# Nanobody design against a Shewanella VOC family protein

The site on this Shewanella VOC family protein mixes charged and polar side chains with small hydrophobic patches, across both strands and loops. A binder must cover the nonpolar surface without stranding polar groups away from water. All structures and binding effects here are computational predictions, with no experimental measurements behind them.

Target sequence: MKLNLLGLDHIVLLCADVGVMEHFYVEVLGCSVARRTESLLQLRAGTALIDLKPATFLPAQSRLDHFCLQYQPVAEQALLAHLDAHKVPRGEFESRFGAQGQGLSLYIQDPEGNRIELKPSSGA

Starting nanobody: QVQLVESGGGLVQAGGSLRLSCAASGFDILYSRSYWYRQAPGKEREWVAAISAGGGYTEYADSVKGRFTISRDNAKNTVYLQMNSLKPEDTAVYYCYVFGVGDYWGQGTQVTVSA

This is the structural model for those sequences.
């Protein structure tokens, strides 16, 4: 038997404040609510889910440096203006290698300090 | 321009206390995880303490637990390390590290604990 991985299905973020995180991922990043339960909020980002899980204890450290979300290309200045209007911490566009090759991408932080890379899809 | 500037180091007798400060400029530490590391001469840099984004959660290396406290003041955009019951083995250069949209390091501040 040979395992053939097809892609990342979802990630789970432990949250101190699911409501603040939901607002960011839905209103700023454009995710939609896929499913809501008592213990978990699942958001859709393209073909994957970002799960927001309330936690009573959060580690101060993480070994996850960042994750990358692909977006449908828009003008770079339009994205920067959108992020700045929402007071999202961000860097500048820099050339980085990802799943679709080398291209400009941007680091941001969510309200709980997770580093996210935003990289436009090169094939779309 | 992003900068981190440590201060508060110095010479202190064993059993004494020091408070280190790490002032950030060019970004808001509210959304960032912050850390203290230290490096003694001839040794690898080692982690000392961490504080979560928002400041609600802290962690410490076993060697300093109960003696050191990491904290932050968001209004002053500053991270602190309160060091109590200092020992000669705490002698090191102490570095502030902030995990933001980039990896930000201070220049370091010397702490020397005499017997």
């Amino acid at each position: 038997m040979k395992l053939n991985l097809l892609g990342l299905d979802h990630i789970v973020l432990l949250c101190a404040d699911v409501g603040v995180m939901e607002h960011f991922y839905v209103e700023v990043l454009g995710c939609s609510v896929a499913r809501r339960t008592e213990s978990l909020l699942q958001l859709r980002a393209g073909t994957a889910l970002i799960d927001l899980k309330p936690a009573t204890f959060l580690p101060a450290q993480s070994r996850l440096d960042h994750f990358c979300l692909q977006y449908q290309p828009v003008a770079e200045q339009a994205l920067l203006a959108h992020l700045d209007a929402h007071k999202v911490p961000r860097g500048e566009f820099e050339s980085r290698f990802g799943a679709q090759g080398q291209g400009l991408s941007l680091y941001i932080q969510d309200p709980e300090g997770n580093r996210i890379e935003l990289k436009p899809s090169s094939g779309a | 321009q992003v900068q981190l500037v440590e201060s508060g180091g110095g010479l202190v007798q064993a059993g004494g206390s020091l408070r280190l400060s790490c002032a950030a400029s060019g970004f808001d530490i509210l959304y960032s995880r912050s850390y203290w590391y230290r490096q003694a001469p001839g040794k690898e840099r080692e982690w000392v303490a961490a504080i979560s984004a928002g400041g609600g959660y802290t962690e410490y290396a076993d060697s300093v637990k109960g003696r050191f406290t990491i904290s932050r003041d968001n209004a002053k955009n500053t991270v602190y390390l309160q060091m109590n019951s200092l020992k000669p083995e705490d002698t090191a250069v102490y570095y502030c590290y902030v995990f933001g949209v980039g990896d930000y390091w201070g220049q370091g501040t010397q702490v020397t604990v005499s017997a």

Numbering runs sequentially along each chain rather than following an antibody scheme. Substitutions are always in the nanobody. Each variant is built on and compared with the template, the best design so far.

## 1. Y57F

Y57F leaves predicted binding essentially unchanged. This CDR2 residue packs against target L58 as either tyrosine or phenylalanine, so the hydroxyl seems dispensable. The starting design remains the template.

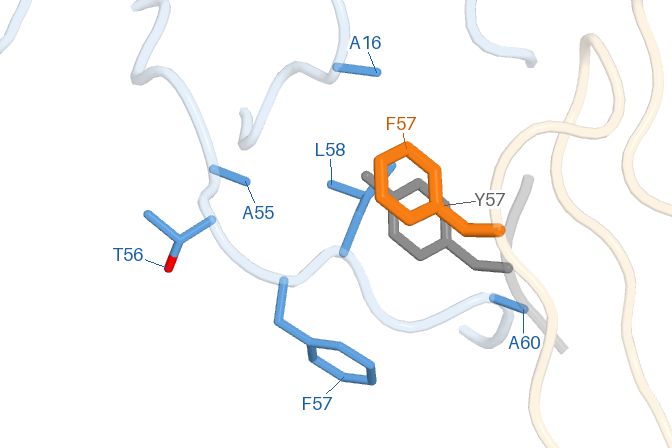
Y57F near target T56, F57 and L58, with the old side chain gray, the new one orange and target residues blue. Here and below, any dashes link polar atoms that lie close in one sampled model; only those that persist from model to model count as bonds in the text.

## 2. G100T/V101E

G100T/V101E is predicted to be severely damaging and is dropped. In the template's CDR3, the G100 backbone hydrogen-bonds to target R115, while V101 rests against target P89, R90, Y107 and I108. The variant cannot be placed reliably. Burying a carboxylate or crowding the loop with threonine could be responsible, but the two effects cannot be separated.

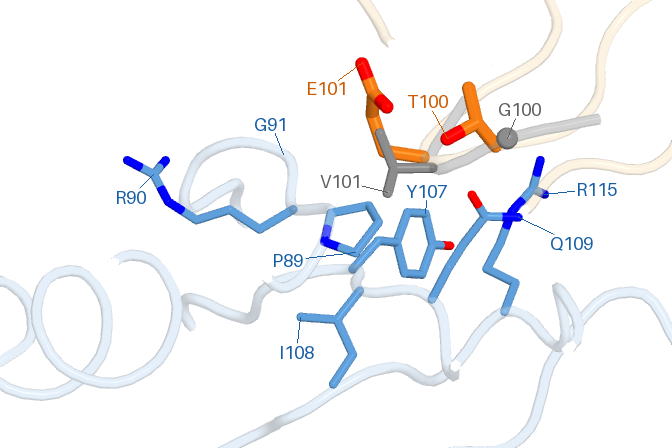
G100T/V101E laid onto the template's pose, near target P89, Y107 and R115.

## 3. S52V/Y57F

With S52V/Y57F, predicted binding stays about level, and the template stands. In CDR2, V52 touches target A60 as serine did, and binder F57 extends from target L58 to T56 and F57. Binder Y35 and E59 gain hydrogen bonds to the target A60 backbone, but A50's packing and an E59 hydrogen bond at target Q61 disappear. Gains and losses may cancel.

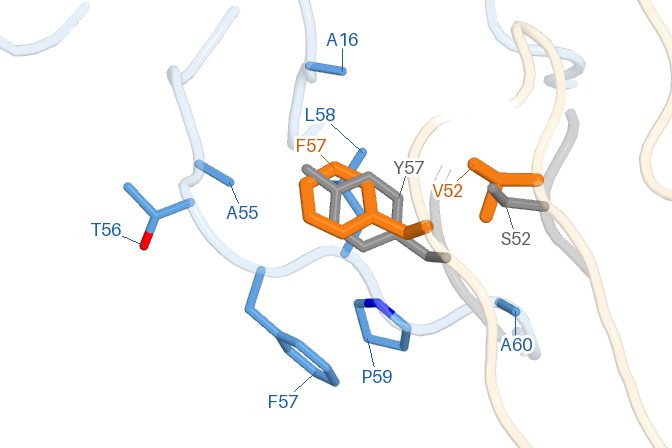
S52V/Y57F beside the target loop from T56 to A60.

## 4. G102S

G102S is predicted to be tolerated, without benefit, and is not kept. This CDR3 position hydrogen-bonds to target R115 through its backbone before and after, and the small serine side chain finds no partner.

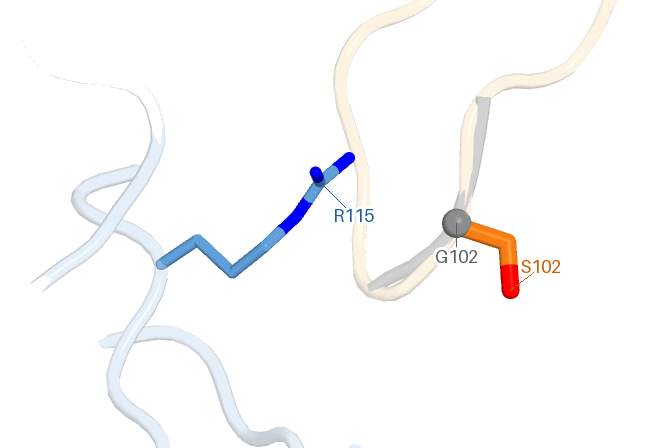
G102S beside target R115.

## 5. Y57H

The predicted effect of Y57H is neutral, so the template stays. Histidine retains the packing on target L58, reaches target F57 and hydrogen-bonds to the L58 backbone. Binder E59 also bonds to the target A60 backbone. These bonds may merely replace ones to water.

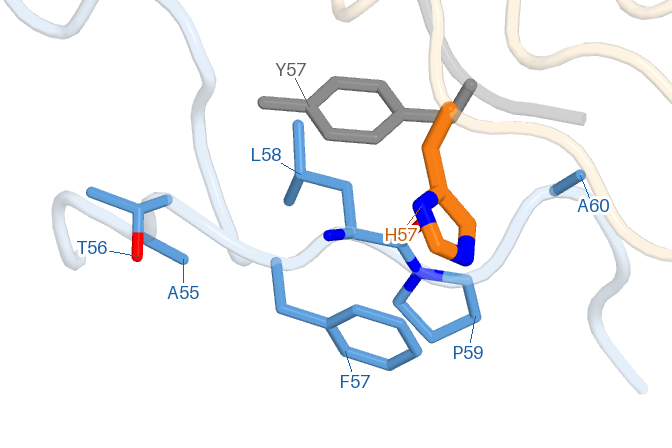
Y57H near target F57, L58 and A60.

## 6. Y57M

Y57M also makes no appreciable difference to predicted binding and is set aside. Methionine lies against target F57 as well as L58, while binder S52 loses touch with target A60. This patch apparently does not require an aromatic partner.

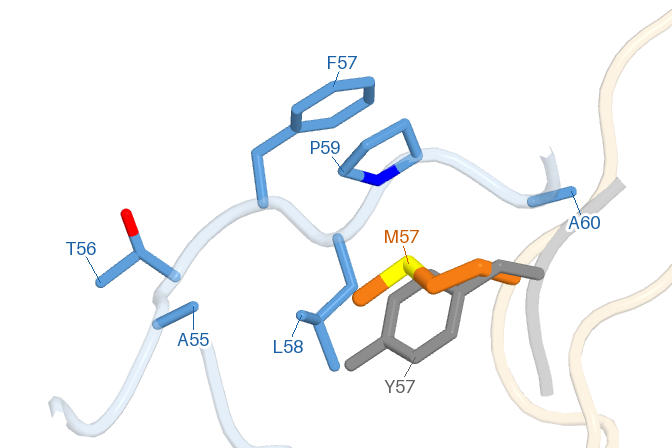
Y57M near target F57, L58 and A60.

## 7. R33N

R33N is predicted to be neutral and is not adopted. The CDR1 arginine only grazes target A60, S62, L64, G113 and N114. Asparagine hydrogen-bonds to the target A60 backbone, and binder Y57 to the target T56 backbone. The positive charge seems unnecessary, and the new bonds bring no evident net gain.

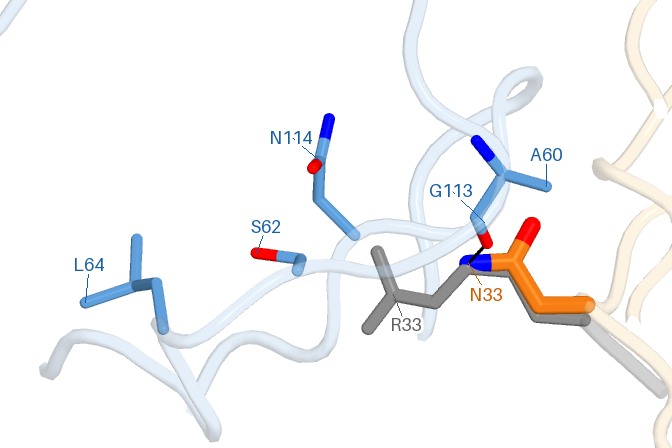
R33N near target A60, S62 and L64.

## 8. Y31E

Predicted binding is far weaker with Y31E, which is discarded. In CDR1, Y31 covers target P89 and P111, and its backbone hydrogen-bonds to target Q109. With glutamate, no reliable binding position emerges. Aromatic rings pack well on prolines, whereas a carboxylate probably suits this nonpolar patch poorly.

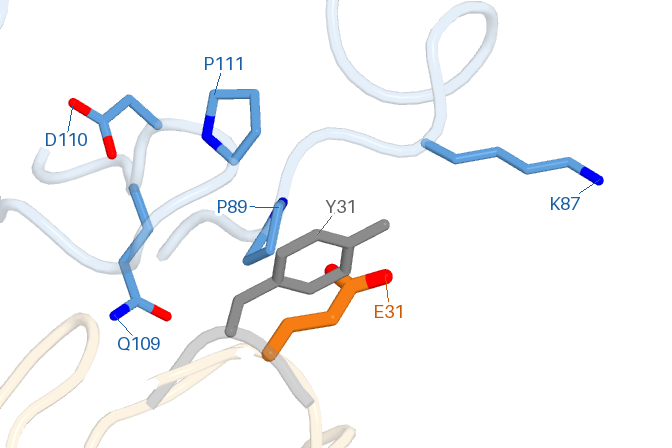
Y31E near target P89, Q109 and P111.

## 9. Y57F/G100A

Y57F/G100A is predicted to be advantageous and becomes the template. Binder F57 contacts target F57 in addition to L58, and A100 keeps glycine's backbone bond to target R115. Binder E59 gains a bond to the target A60 backbone, while binder S52 and V101 lose their packing on target A60 and P89, respectively.

Since Y57F alone is neutral, G100A is the likelier source of the gain. The contacts do not explain it, though alanine may stiffen CDR3 in a useful shape.

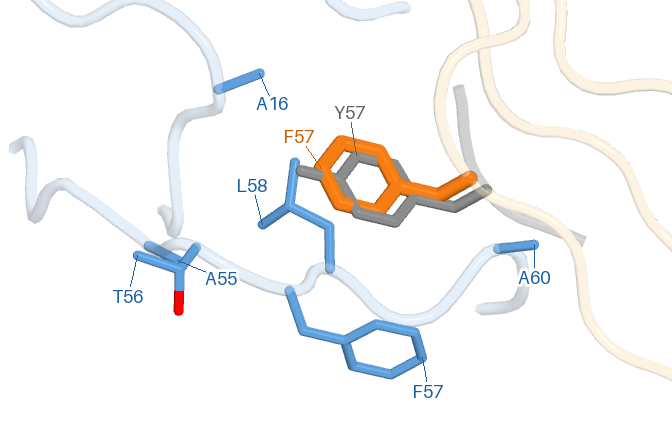
The Y57F substitution of this pair, near target F57, L58 and A60.

## 10. F99L

F99L has a strongly negative predicted effect, and the template keeps F99. This CDR3 ring packs against target D65 and R115. Leucine preserves the backbone bond to target Q109 but loses both packing contacts. A broad, flat ring probably covers these side chains better than a branched aliphatic group.

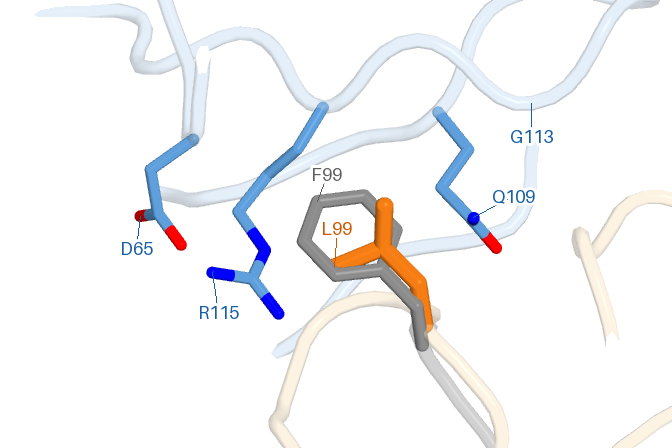
F99L near target D65, Q109 and R115.

## 11. G102Y

Predicted binding is stronger with G102Y, which is carried forward. Glycine offers only a backbone bond to target R115. Tyrosine keeps it, packs on target G91 and Y107, and hydrogen-bonds to target E94 and the E92 backbone. Neighboring binder V101 regains target P89 and forms a backbone bond to R115, while losing target I108.

Serine brings no gain here, which suggests that tyrosine's reach and ring surface matter.

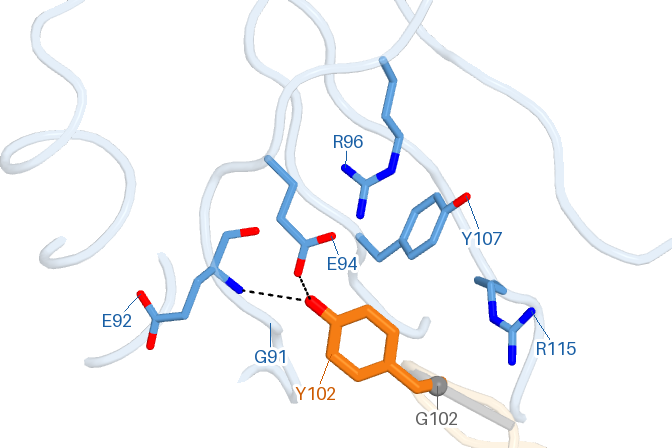
G102Y among target G91, E92, E94, Y107 and R115.

## 12. G54V

The predicted effect of G54V is positive, and it joins the template. The CDR2 glycine has no persistent target contact, whereas valine packs against target E112, taking over from binder A53. Valine may cover that glutamate's nonpolar stem more effectively. The gain comes despite lost hydrogen bonds between binder E59 and the target Q61 backbone, and between the binder F99 backbone and target Q109.

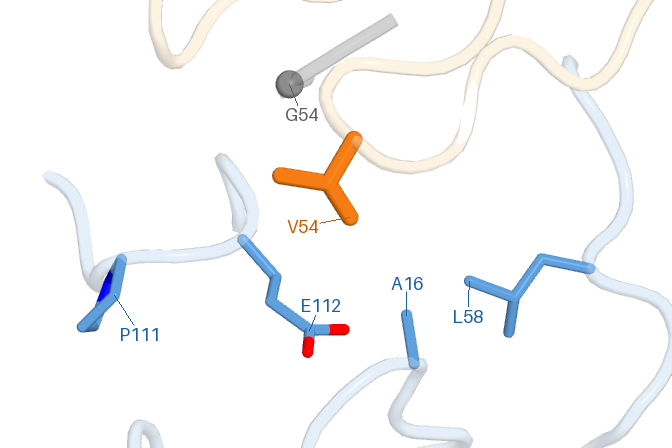
G54V near target A16, P111 and E112.

## 13. L30R

L30R has no appreciable predicted effect and is not retained. Neither side chain makes lasting contact with the target from this CDR1 position, which probably explains the indifference to charge.

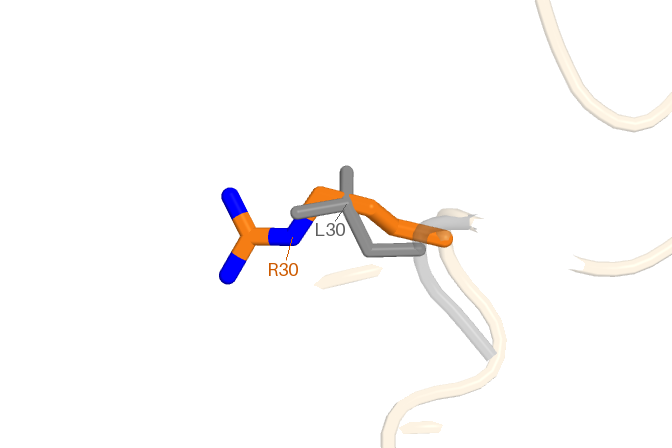
L30R, with no target residue close enough to be drawn.

## 14. S32N

S32N is predicted to be tolerated but no better, leaving the template unchanged. In CDR1, serine now only brushes target Q109, while the longer asparagine hydrogen-bonds to it. Binder V54 also reaches target A16. However, binder Y31 loses its backbone bond to Q109 and its packing on target P111, which may offset those gains.

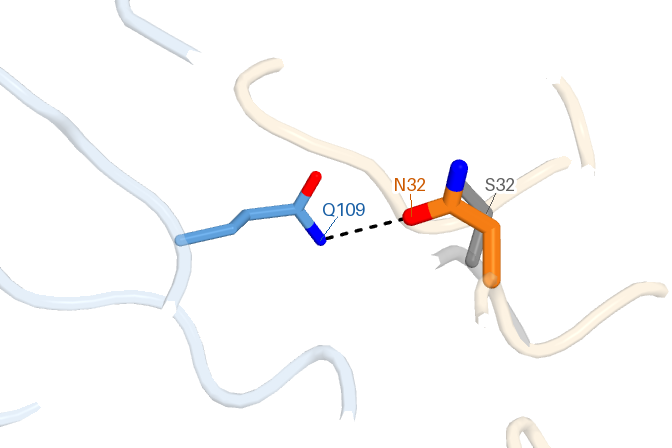
S32N beside target Q109.

## 15. F99L

On the current template, F99L gives weaker predicted binding and is again dropped, although the penalty is smaller than in variant 10. Leucine keeps the packing on target R115 this time but still loses target D65, and binder R33 picks up target S62. Both results suggest that leucine covers too little of this surface.

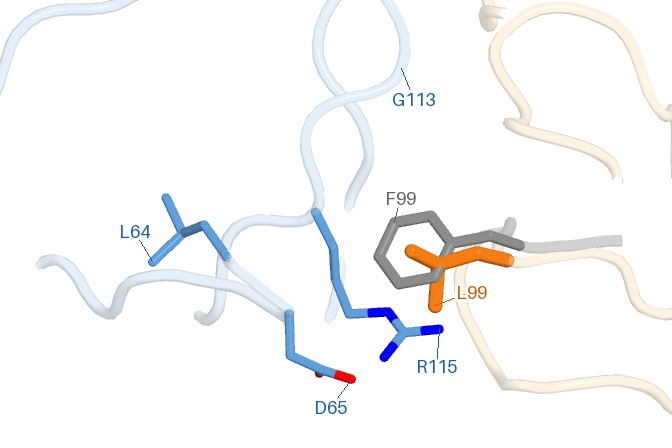
F99L near target L64, D65 and R115.

## 16. A100G/Y102L

A100G/Y102L is predicted to be damaging, so the template keeps A100 and Y102. Both positions retain their backbone bonds to target R115, and binder S32 gains a bond to target Q109. Leucine still touches target Y107 but lacks tyrosine's packing on G91 and its bonds to E92 and E94. Those losses and glycine's flexibility could each contribute, in unknown shares.

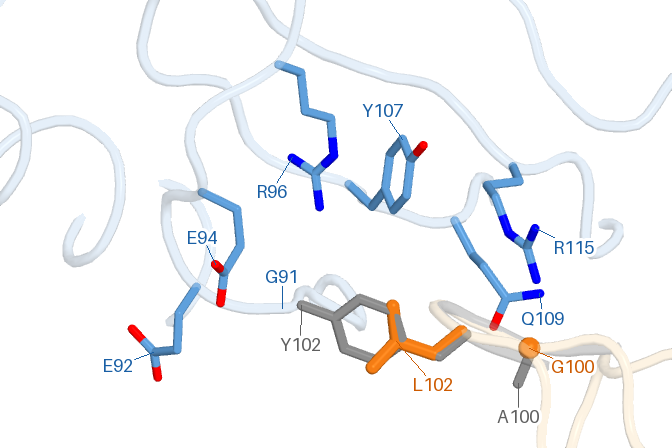
A100G/Y102L near target E92, E94, Y107 and R115.

## 17. R33L/I51H

Predicted binding falls sharply with R33L/I51H, and the pair is discarded. Position 33 shifts from glancing contact with target A60, S62 and L64 to equally light contact with A60, Q61 and G113. CDR2 position 51 only skims target A60 before and after, and binder V101 loses its packing on target Q109.

These small changes do not explain the drop. I51 usually faces a nanobody's core, so histidine might disturb CDR2, but neither substitution is tested alone.

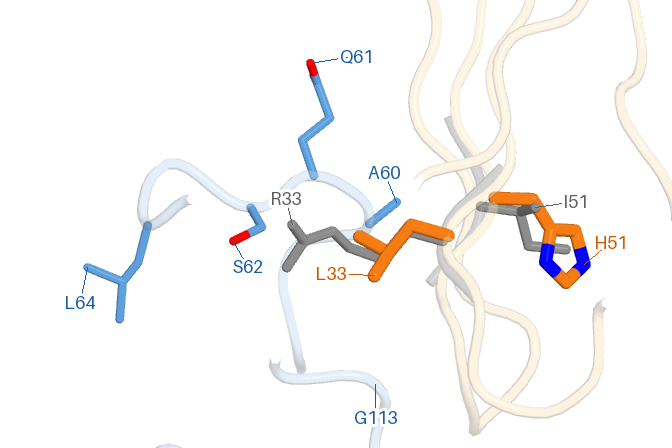
R33L/I51H near target A60, Q61, S62 and L64.

## The final design

The best design comes from variant 12 and carries G54V/Y57F/G100A/G102Y. Its predicted binding is far stronger than the starting nanobody's, and its interface is modelled with confidence.

Final nanobody: QVQLVESGGGLVQAGGSLRLSCAASGFDILYSRSYWYRQAPGKEREWVAAISAVGGFTEYADSVKGRFTISRDNAKNTVYLQMNSLKPEDTAVYYCYVFAVYDYWGQGTQVTVSA

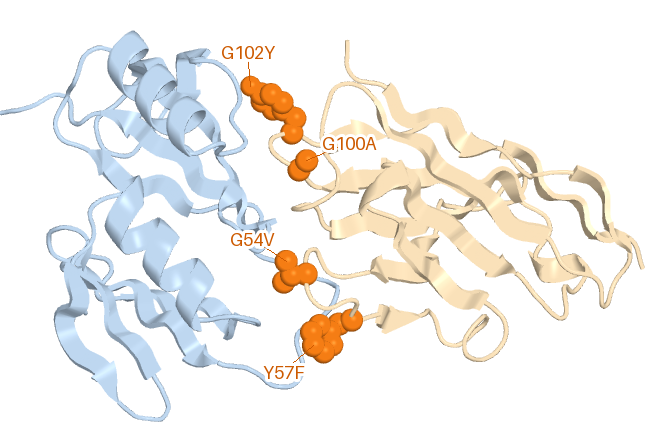
The final complex, with the target pale blue, the binder pale orange and side chains that differ from the start as orange spheres.

## What this target wants

The predictions favor a CDR3 gathered around target R115. That means an aromatic F99 over target D65 and R115, a small A100, and a nonpolar V101 against target P89, R90, Y107 and Q109. At binder position 102, they favor tyrosine, which both packs on target Y107 and hydrogen-bonds to E92 and E94. The backbones of binder residues 100 to 102 bond to R115, and binder D103 forms a salt bridge with it, despite lying near the like-charged target D65.

Outside CDR3, the predictions favor an aromatic Y31 on the target's P89/P111 patch and a compact hydrophobic V54 against target E112. Binder Y35, W47, A50 and E59 hold target Q61, though their importance is untested. Binder positions 30, 32, 52 and 57 accept the alternatives tried, and extra hydrogen bonds alone are no guarantee of a predicted gain.

The predictions argue against glutamate at binder position 31 and leucine at 99. They also disfavor G100T/V101E, A100G/Y102L and R33L/I51H, each judged only as a pair.